A minibinder against an SDR family oxidoreductase

The starting design was a 65-residue helical minibinder that set three helices against an SDR family NAD(P)-dependent oxidoreductase from Actinomycetota. All structures and binding outcomes described here came from prediction, and none was measured.

Target sequence: MNAIETEYEVDVTVAMQTNGCGRPSASPVRQDAVAIVTGGSVGAGREIARELARWDWAIVVVYLEHQRTIEATVAEILAAEGKIVAVRADLADDLDVRRLFRESGAAFGGVDVVVHTTAESPSLLYQYAAHHVRPLGLIVSVAPADRVTPGVAHHLRERGISAGSASPEGVLAFLNKWRQHVC

Starting design: SIEKYLRLILKMFREKPKWAKKLFSEDPNFLRYYKRKLEEFLEENPEKKEMFKELKKVMEELISQ

Structure prediction before any mutation:
């Protein structure tokens, strides 16, 4: 059992609870969200990208391998009149993650949500998201954020960016709840 | 490759022109992103210019509004 939890981890569950749930949201705040989805070629990442596109979100899907399967995901979403681009990035490579956020900005003007669905460390994603995700945005990861420094955690909190973890199967329910509760 | 996506976008404009125009007009960054990708692709593949002439024209029209 790994009983060690670092002071750098952020608990999203409490931050995602809304005050006065049941009141109409002041805005359809997340109706036009831009989401980066890692692992978009197979499995949970592909399913998440499909559903977010059905929510009319703009999607940046990330892959490193499986060029043919990511092409199928993108083609399916484009054919359903969704907004999607694909970016090849090694999430362990600083320049690749930097370029991922640059390409996302070029395609959609900014990023509101990062969904990390693979077992790779999300540490560089958290680092760049702290500066590139819009205020009140969200980072959700199925892998532990084992290298989030106090400085990164501070920037996330300062910008009101929620961060947390979910099972691969639970990500969509979490995102659906997040987009509906804007307190 | 990018050609597959560009051919799908061309097909979308041919089969559902109102929907395609709405999709790309509502998000100018998305439109400019794929227009740039088309231009880069045609620069590398000049023999394909005739195939994508219609797509290039409609994207230019949408950008100019």
């Amino acid at each position: 059992m790994n009983a060690i939890e670092t002071e750098y981890e952020v608990d999203v569950t409490v931050a995602m609870q809304t005050n006065g749930c049941g009141r109409p949201s002041a805005s359809p705040v997340r109706q036009d969200a831009v989401a980066i989805v890692t692992g978009g070629s197979v499995g949970a990442g592909r399913e998440i990208a499909r559903e977010l596109a059905r929510w009319d979100w703009a999607i940046v899907v990330v892959y490193l391998e499986h060029q043919r399967t990511i092409e199928a995901t993108v083609a399916e979403i484009l054919a359903a009149e969704g907004k999607i681009v694909a970016v090849r990035a090694d999430l362990a490579d600083d320049l690749d993650v930097r370029r991922l956020f640059r390409e996302s900005g070029a395609a959609f003007g900014g990023v509101d949500v990062v969904v990390h669905t693979t077992a790779e460390s999300p540490s560089l994603l958290y680092q760049y998201a702290a500066h590139h995700v819009r205020p009140l945005g969200l980072i959700v990861s199925v892998a532990p954020a084992d290298r989030v420094t106090p400085g990164v955690a501070h920037h996330l909190r300062e910008r009101g960016i929620s961060a947390g973890s979910a099972s691969p199967e639970g990500v969509l329910a979490f995102l659906n709840k997040w987009r509906q509760h804007v307190c | 490759s990018i050609e597959k996506y560009l051919r799908l976008i061309l097909k979308m404009f041919r089969e559902k022109p109102k929907w395609a125009k709405k999709l790309f007009s509502e998000d100018p960054n998305f439109l400019r992103y794929y227009k740039r990708k088309l231009e880069e692709f045609l620069e590398e593949n000049p023999e394909k210019k005739e195939m994508f002439k219609e797509l290039k024209k409609v994207m230019e029209e949408l950008i100019s509004q």

The site comprised two target helices, a strand and the adjoining loops. At the binder's N-terminus, Ser1 made a backbone hydrogen bond to target Glu71, and Tyr5, Leu8 and Met12 of its first helix lay along target Glu71, Val74, Ala75 and Leu78. Binder Lys16, Trp19, Leu23 and Asp27, in and around the second helix, met target Glu81 and Lys83. The binder's third helix brought Asn29, Phe30, Tyr33 and Tyr34 against the target strand from Lys83 to Val85 and the helix bearing Glu103, Ala106, Ala107 and Phe108.

Each variant carried one swap in the binder and was compared with the working design, meaning the best design up to that point.

1. Asp27Thr changed a loop residue that lay against target Lys83 and formed a salt bridge with it. Predicted affinity decreased, and Asp27 stayed. The variant had no reliable modelled pose, so its contacts could not be read. Threonine branches right beside the backbone, a shape that may have suited this loop poorly.

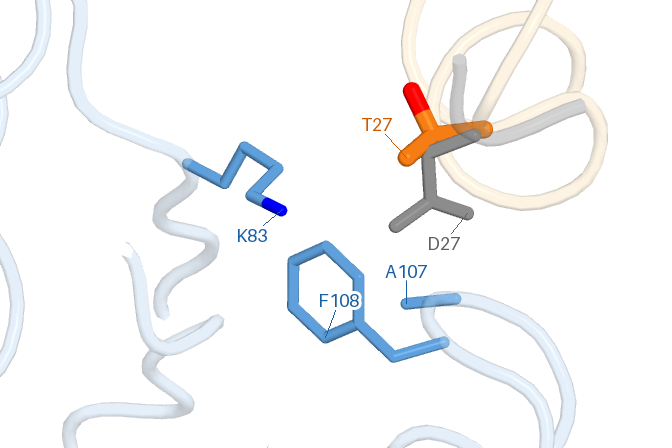
Asp27Thr, with the old side chain in gray, the new one in orange, and target Lys83, Ala107 and Phe108 in blue. Here and below, any dashes link polar atoms that lie close in one sampled model; the discussion ignores those that don't recur across predictions.

2. Ser1Tyr put an aromatic ring on the terminal residue, which had made a backbone hydrogen bond to target Glu71. The swap decreased predicted affinity and was dropped. The binder could not be placed with confidence. A backbone bond does not require serine, so the bulk of the ring was a possible cause.

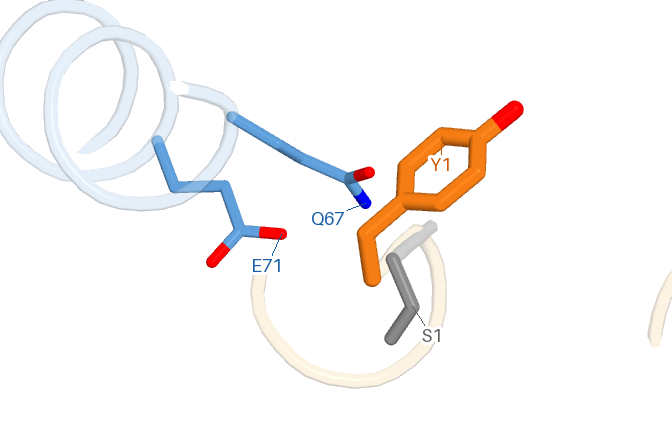
Ser1Tyr beside target Gln67 and Glu71.

3. Trp19Tyr exchanged one aromatic residue for another in the second helix, where tryptophan rested against target Glu81. Predicted affinity was about the same, and the working design kept Trp19. Tyrosine leaned on the same glutamate, suggesting that the smaller ring was enough for this contact.

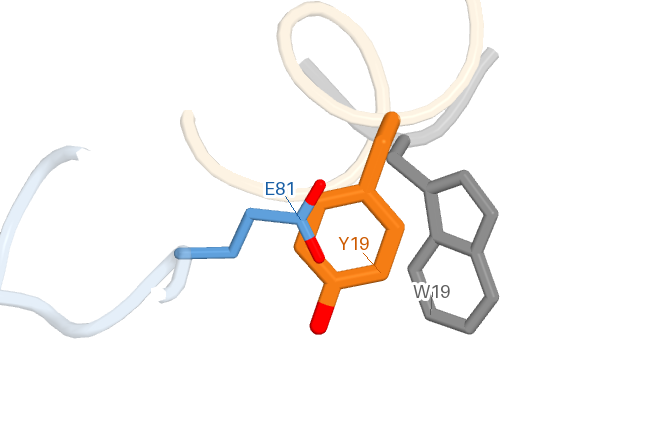
Trp19Tyr beside target Glu81.

4. Trp19Arg replaced that tryptophan against target Glu81 with a long, positively charged side chain. Predicted affinity increased greatly, and this became the working design. Arg19 preserved the packing and added a salt bridge to the glutamate, while binder Lys16 lost its own bridge there. Binder Leu8 gained contact with target Leu78, and binder Leu23 and Asp27 stopped packing against target Lys83. The likely benefit was a single side chain that both covered the glutamate and complemented its charge, which neither neutral ring could do.

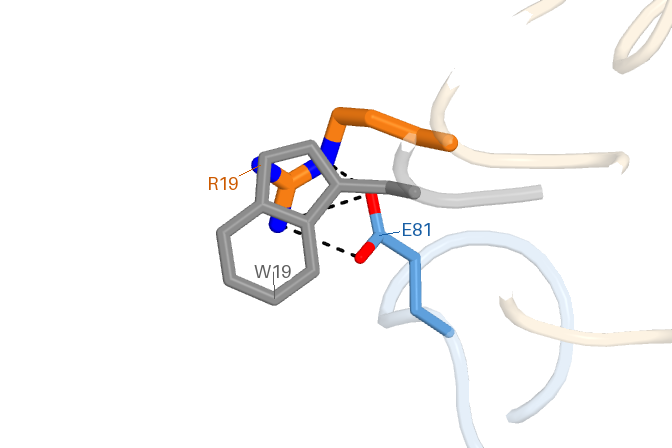
Trp19Arg beside target Glu81.

5. Arg19Lys changed the type of positive group at the position that touched target Glu81 and paired with its charge. There was little change in predicted affinity, so Arg19 remained. Lysine reproduced both the packing and the salt bridge. A positive charge on a long, flexible chain apparently mattered more than arginine's particular guanidinium group.

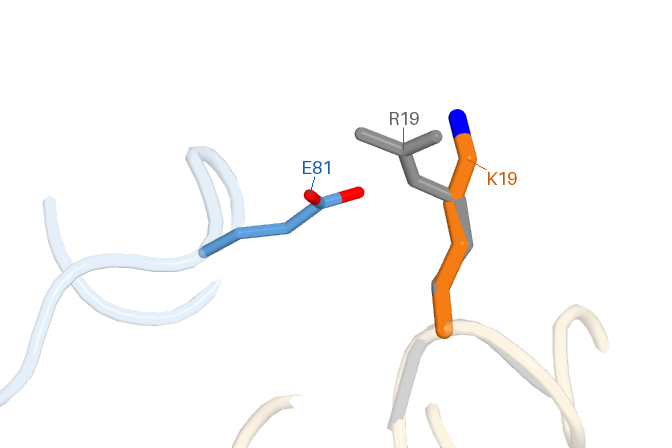
Arg19Lys with target Glu81.

6. Tyr5Arg replaced a first-helix ring that sat against target Glu71, Val74 and Ala86. A large decrease in predicted affinity followed, and Tyr5 was retained. No dependable pose emerged. Although arginine could in principle pair with the glutamate, it was probably a poor substitute for a broad ring over the nonpolar valine and alanine.

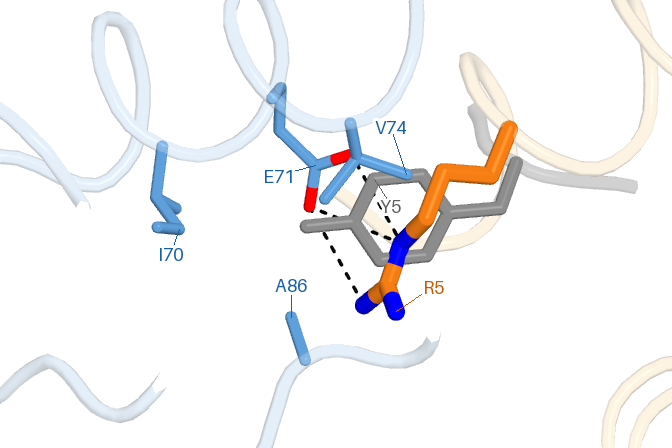
Tyr5Arg with target Ile70, Glu71, Val74 and Ala86.

7. Lys37Ile put a hydrophobic residue in the third helix, where lysine formed a salt bridge with target Glu103. Predicted affinity held roughly level, and the swap was not adopted. Ile37 made no persistent contact with the target. The bridge therefore seemed to contribute little, as often happens when charged groups can interact with water instead.

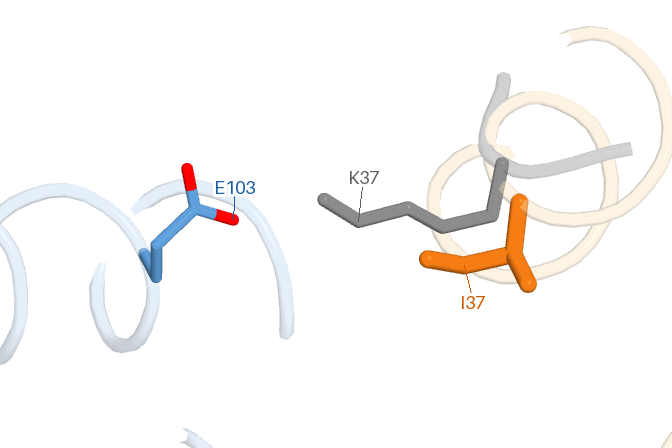
Lys37Ile near target Glu103.

8. Tyr33Val shortened a third-helix residue that covered target Val85, Ala106 and Ala107 and hydrogen-bonded to target Glu103. Predicted affinity decreased sharply, so Tyr33 stayed. Of those partners, valine reached only Val85 and Ala107. Elsewhere, binder Tyr5 gained target Ala75, binder Asp27 replaced Asn29 against target Phe108, and binder Tyr34 shifted from target Val85 to Leu78. These adjustments apparently could not make up for the missing ring and hydrogen bond.

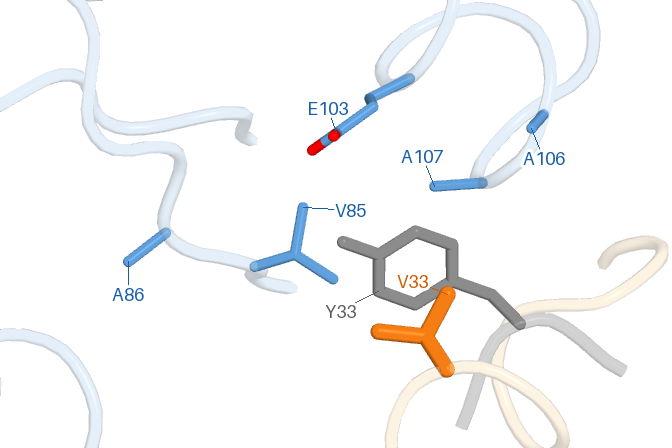
Tyr33Val with target Val85, Ala86, Glu103, Ala106 and Ala107.

9. Ile9Arg introduced a charge at a first-helix position that only grazed target Leu78. The variant showed a large decrease in predicted affinity and was set aside. Its placement on the target was uncertain, and so slight an original contact did not explain the loss. Isoleucine may have helped hold the binder's own helices together, a job ill suited to arginine.

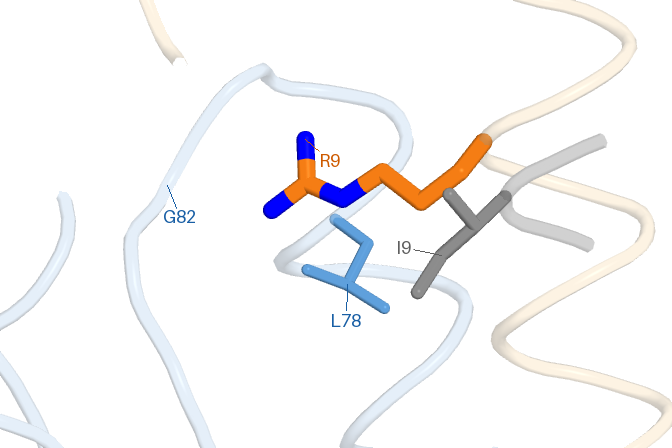
Ile9Arg near target Leu78 and Gly82.

10. Phe30Leu altered a third-helix residue that nestled against target Lys83, Val85 and Phe108 and shared a backbone-to-backbone hydrogen bond with target Ala107. Predicted affinity decreased greatly, and Phe30 was kept. Leucine lost the contact with target Val85 while preserving the others. Hydrophobic character alone seemed insufficient, with the ring's reach and flat face probably needed to span the site.

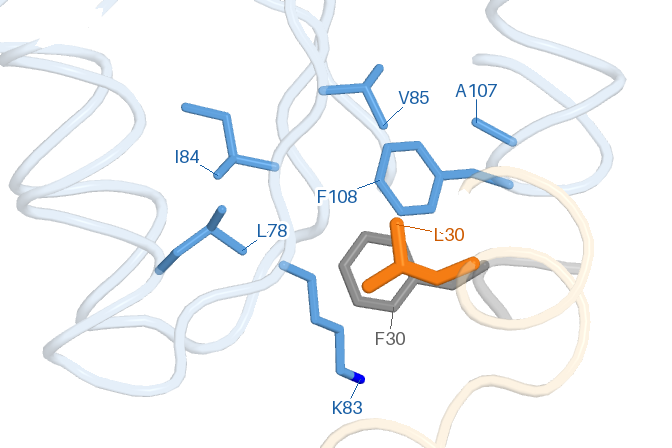
Phe30Leu with target Leu78, Lys83, Ile84, Val85, Ala107 and Phe108.

11. Asp27Asn removed the charge from a loop residue that by now only brushed target Lys83, Ala107 and Phe108. The increase in predicted affinity was large, and Asn27 joined Arg19 in the working design. Asparagine settled against target Lys83, while binder Asn29 lost contact with target Phe108. These small shifts did not fully explain the gain. Unlike threonine, asparagine keeps aspartate's shape, and its neutral amide may have been easier to shield from water near nonpolar residues.

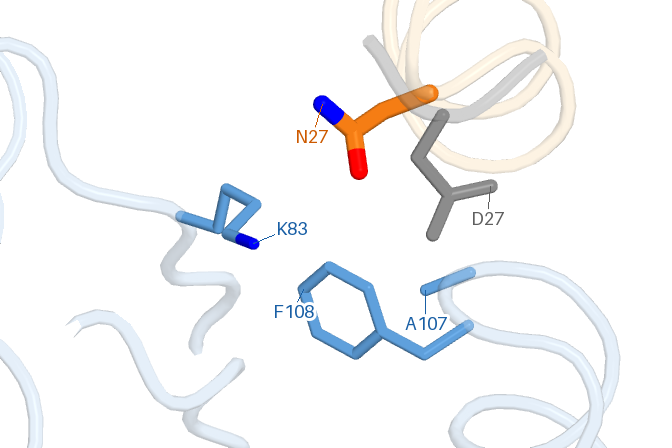
Asp27Asn beside target Lys83, Ala107 and Phe108.

12. Phe30Val placed a short, branched side chain where phenylalanine contacted target Lys83, Val85 and Phe108 and bonded through its backbone to target Ala107. This strongly decreased predicted affinity, leaving the working design as it was. No convincing pose was obtained. Valine reaches even less far than leucine and probably left much of the ring's space empty.

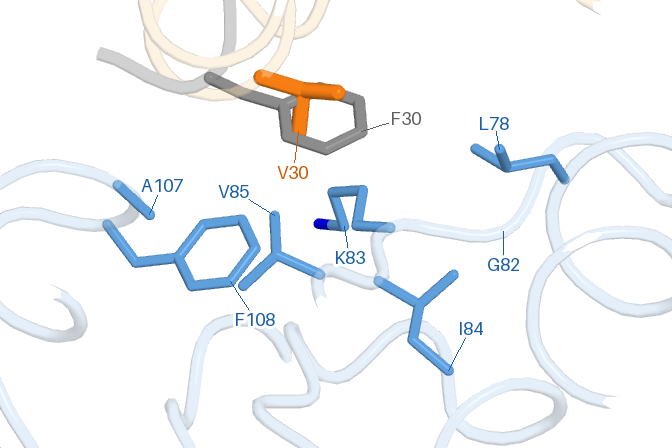
Phe30Val with target Leu78, Gly82, Lys83, Ile84, Val85, Ala107 and Phe108.

13. Tyr33Leu substituted an aliphatic side chain for the tyrosine lying over target Val85, Ala106 and Ala107 and hydrogen-bonding to target Glu103. Predicted affinity decreased steeply, and the swap was discarded. The complex could not be modelled with confidence. Leucine is larger than valine and better suited to a helix, so the likely shortcoming of both was the lack of a ring and a hydrogen-bond donor.

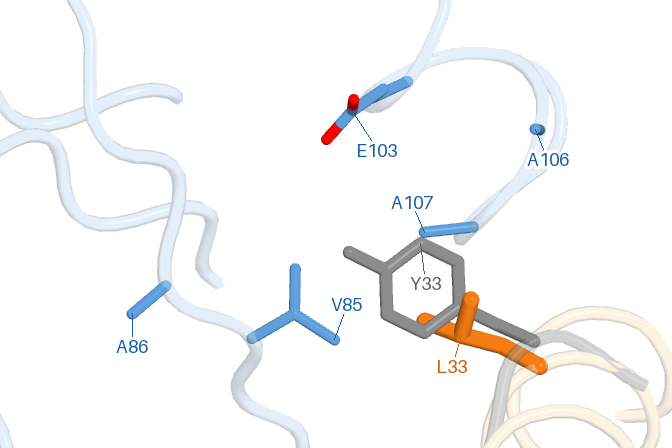
Tyr33Leu with target Val85, Ala86, Glu103, Ala106 and Ala107.

14. Leu8Val trimmed a first-helix side chain that rested on target Ala75. Predicted affinity increased, and Val8 was carried forward. Though smaller, valine touched target Leu78 and Ala79 as well as Ala75. Binder Lys4 also reached target Ala75, and binder Tyr34 reached target Leu78. The shorter side chain plausibly let the binder sit closer to this alanine-rich target helix.

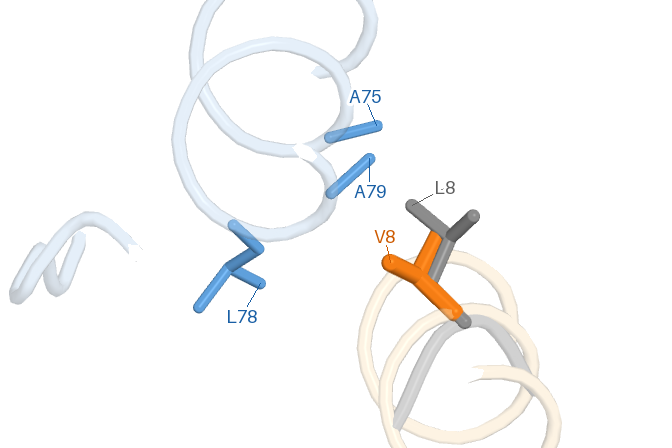
Leu8Val beside target Ala75, Leu78 and Ala79.

15. Phe30Arg put a long, charged side chain where phenylalanine now met target Lys83, Ile84, Val85 and Phe108, alongside its backbone bond to target Ala107. The result was a large decrease in predicted affinity, and Phe30 remained. There was no trustworthy pose to inspect. Length apparently could not replace the ring, and a positive charge was probably unwelcome among nonpolar residues and beside a lysine.

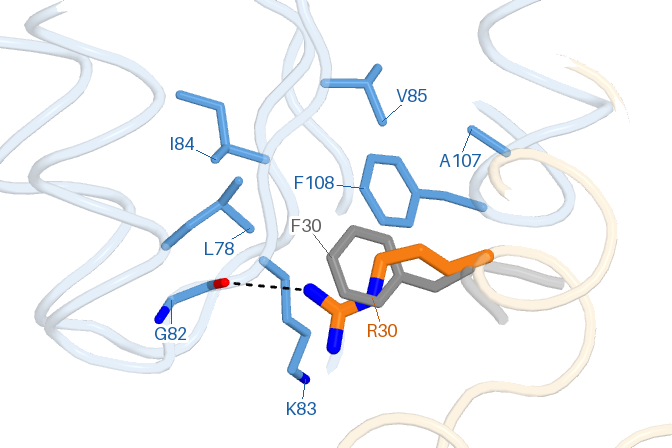
Phe30Arg with target Leu78, Gly82, Lys83, Ile84, Val85, Ala107 and Phe108.

16. Tyr33Trp enlarged the aromatic residue that covered target Val85, Ala106 and Ala107 and hydrogen-bonded to target Glu103. Predicted affinity was essentially unchanged, and the working design kept Tyr33. Tryptophan maintained all these interactions, and binder Asn27 picked up packing against target Lys83. Set beside valine and leucine, this suggested a preference for a ring bearing a hydrogen-bond donor, although no variant separated the two features.

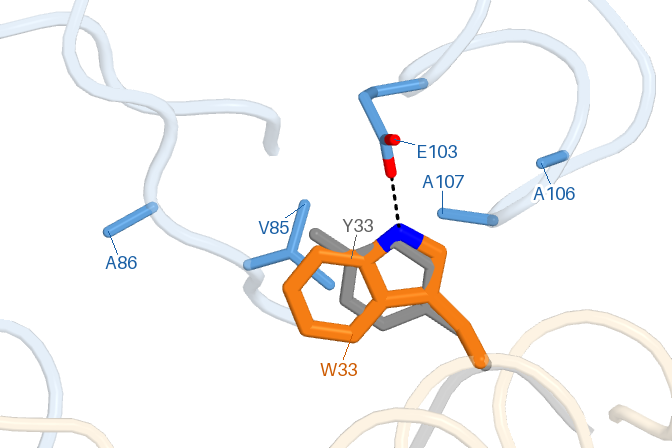
Tyr33Trp with target Val85, Ala86, Glu103, Ala106 and Ala107.

The best design overall was Leu8Val + Trp19Arg + Asp27Asn. Its predicted affinity was far higher than that of the starting design, and its interface was modelled with confidence.

Final design: SIEKYLRVILKMFREKPKRAKKLFSENPNFLRYYKRKLEEFLEENPEKKEMFKELKKVMEELISQ

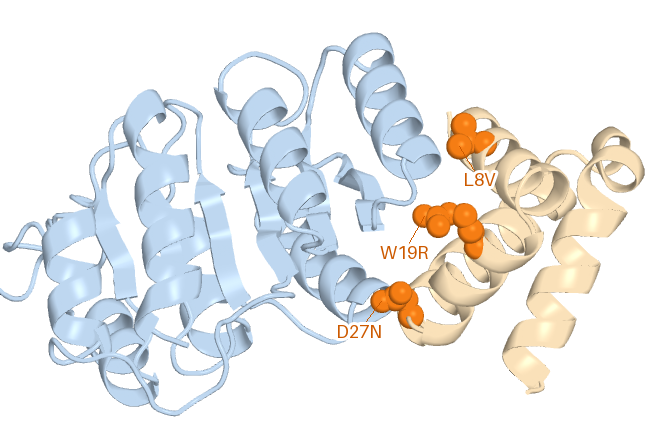
The whole final complex, with the target in pale blue, the binder in pale orange and the side chains that differ from the start as orange spheres.

Against this target, the predictions favored an interface carried by aromatic residues. Binder position 30 did best with phenylalanine, spanning target Lys83, Ile84, Val85 and Phe108. Binder position 33 accepted tyrosine or tryptophan, each covering target Val85, Ala106 and Ala107 while hydrogen-bonding to target Glu103. Along the target helix from Glu71 to Ala79, the preferred binder residues were tyrosine at position 5 and a compact valine at position 8.

The predicted value of charge depended on its location. Arginine or lysine was favored at binder position 19, opposite target Glu81, whereas the salt bridge from binder Lys37 appeared dispensable. Neutral asparagine was preferred at binder position 27, though it had no steady target contact in the final model. The predictions argued against leucine or valine at binder positions 30 and 33, arginine at 5, 9 and 30, threonine at 27, and tyrosine at the N-terminus.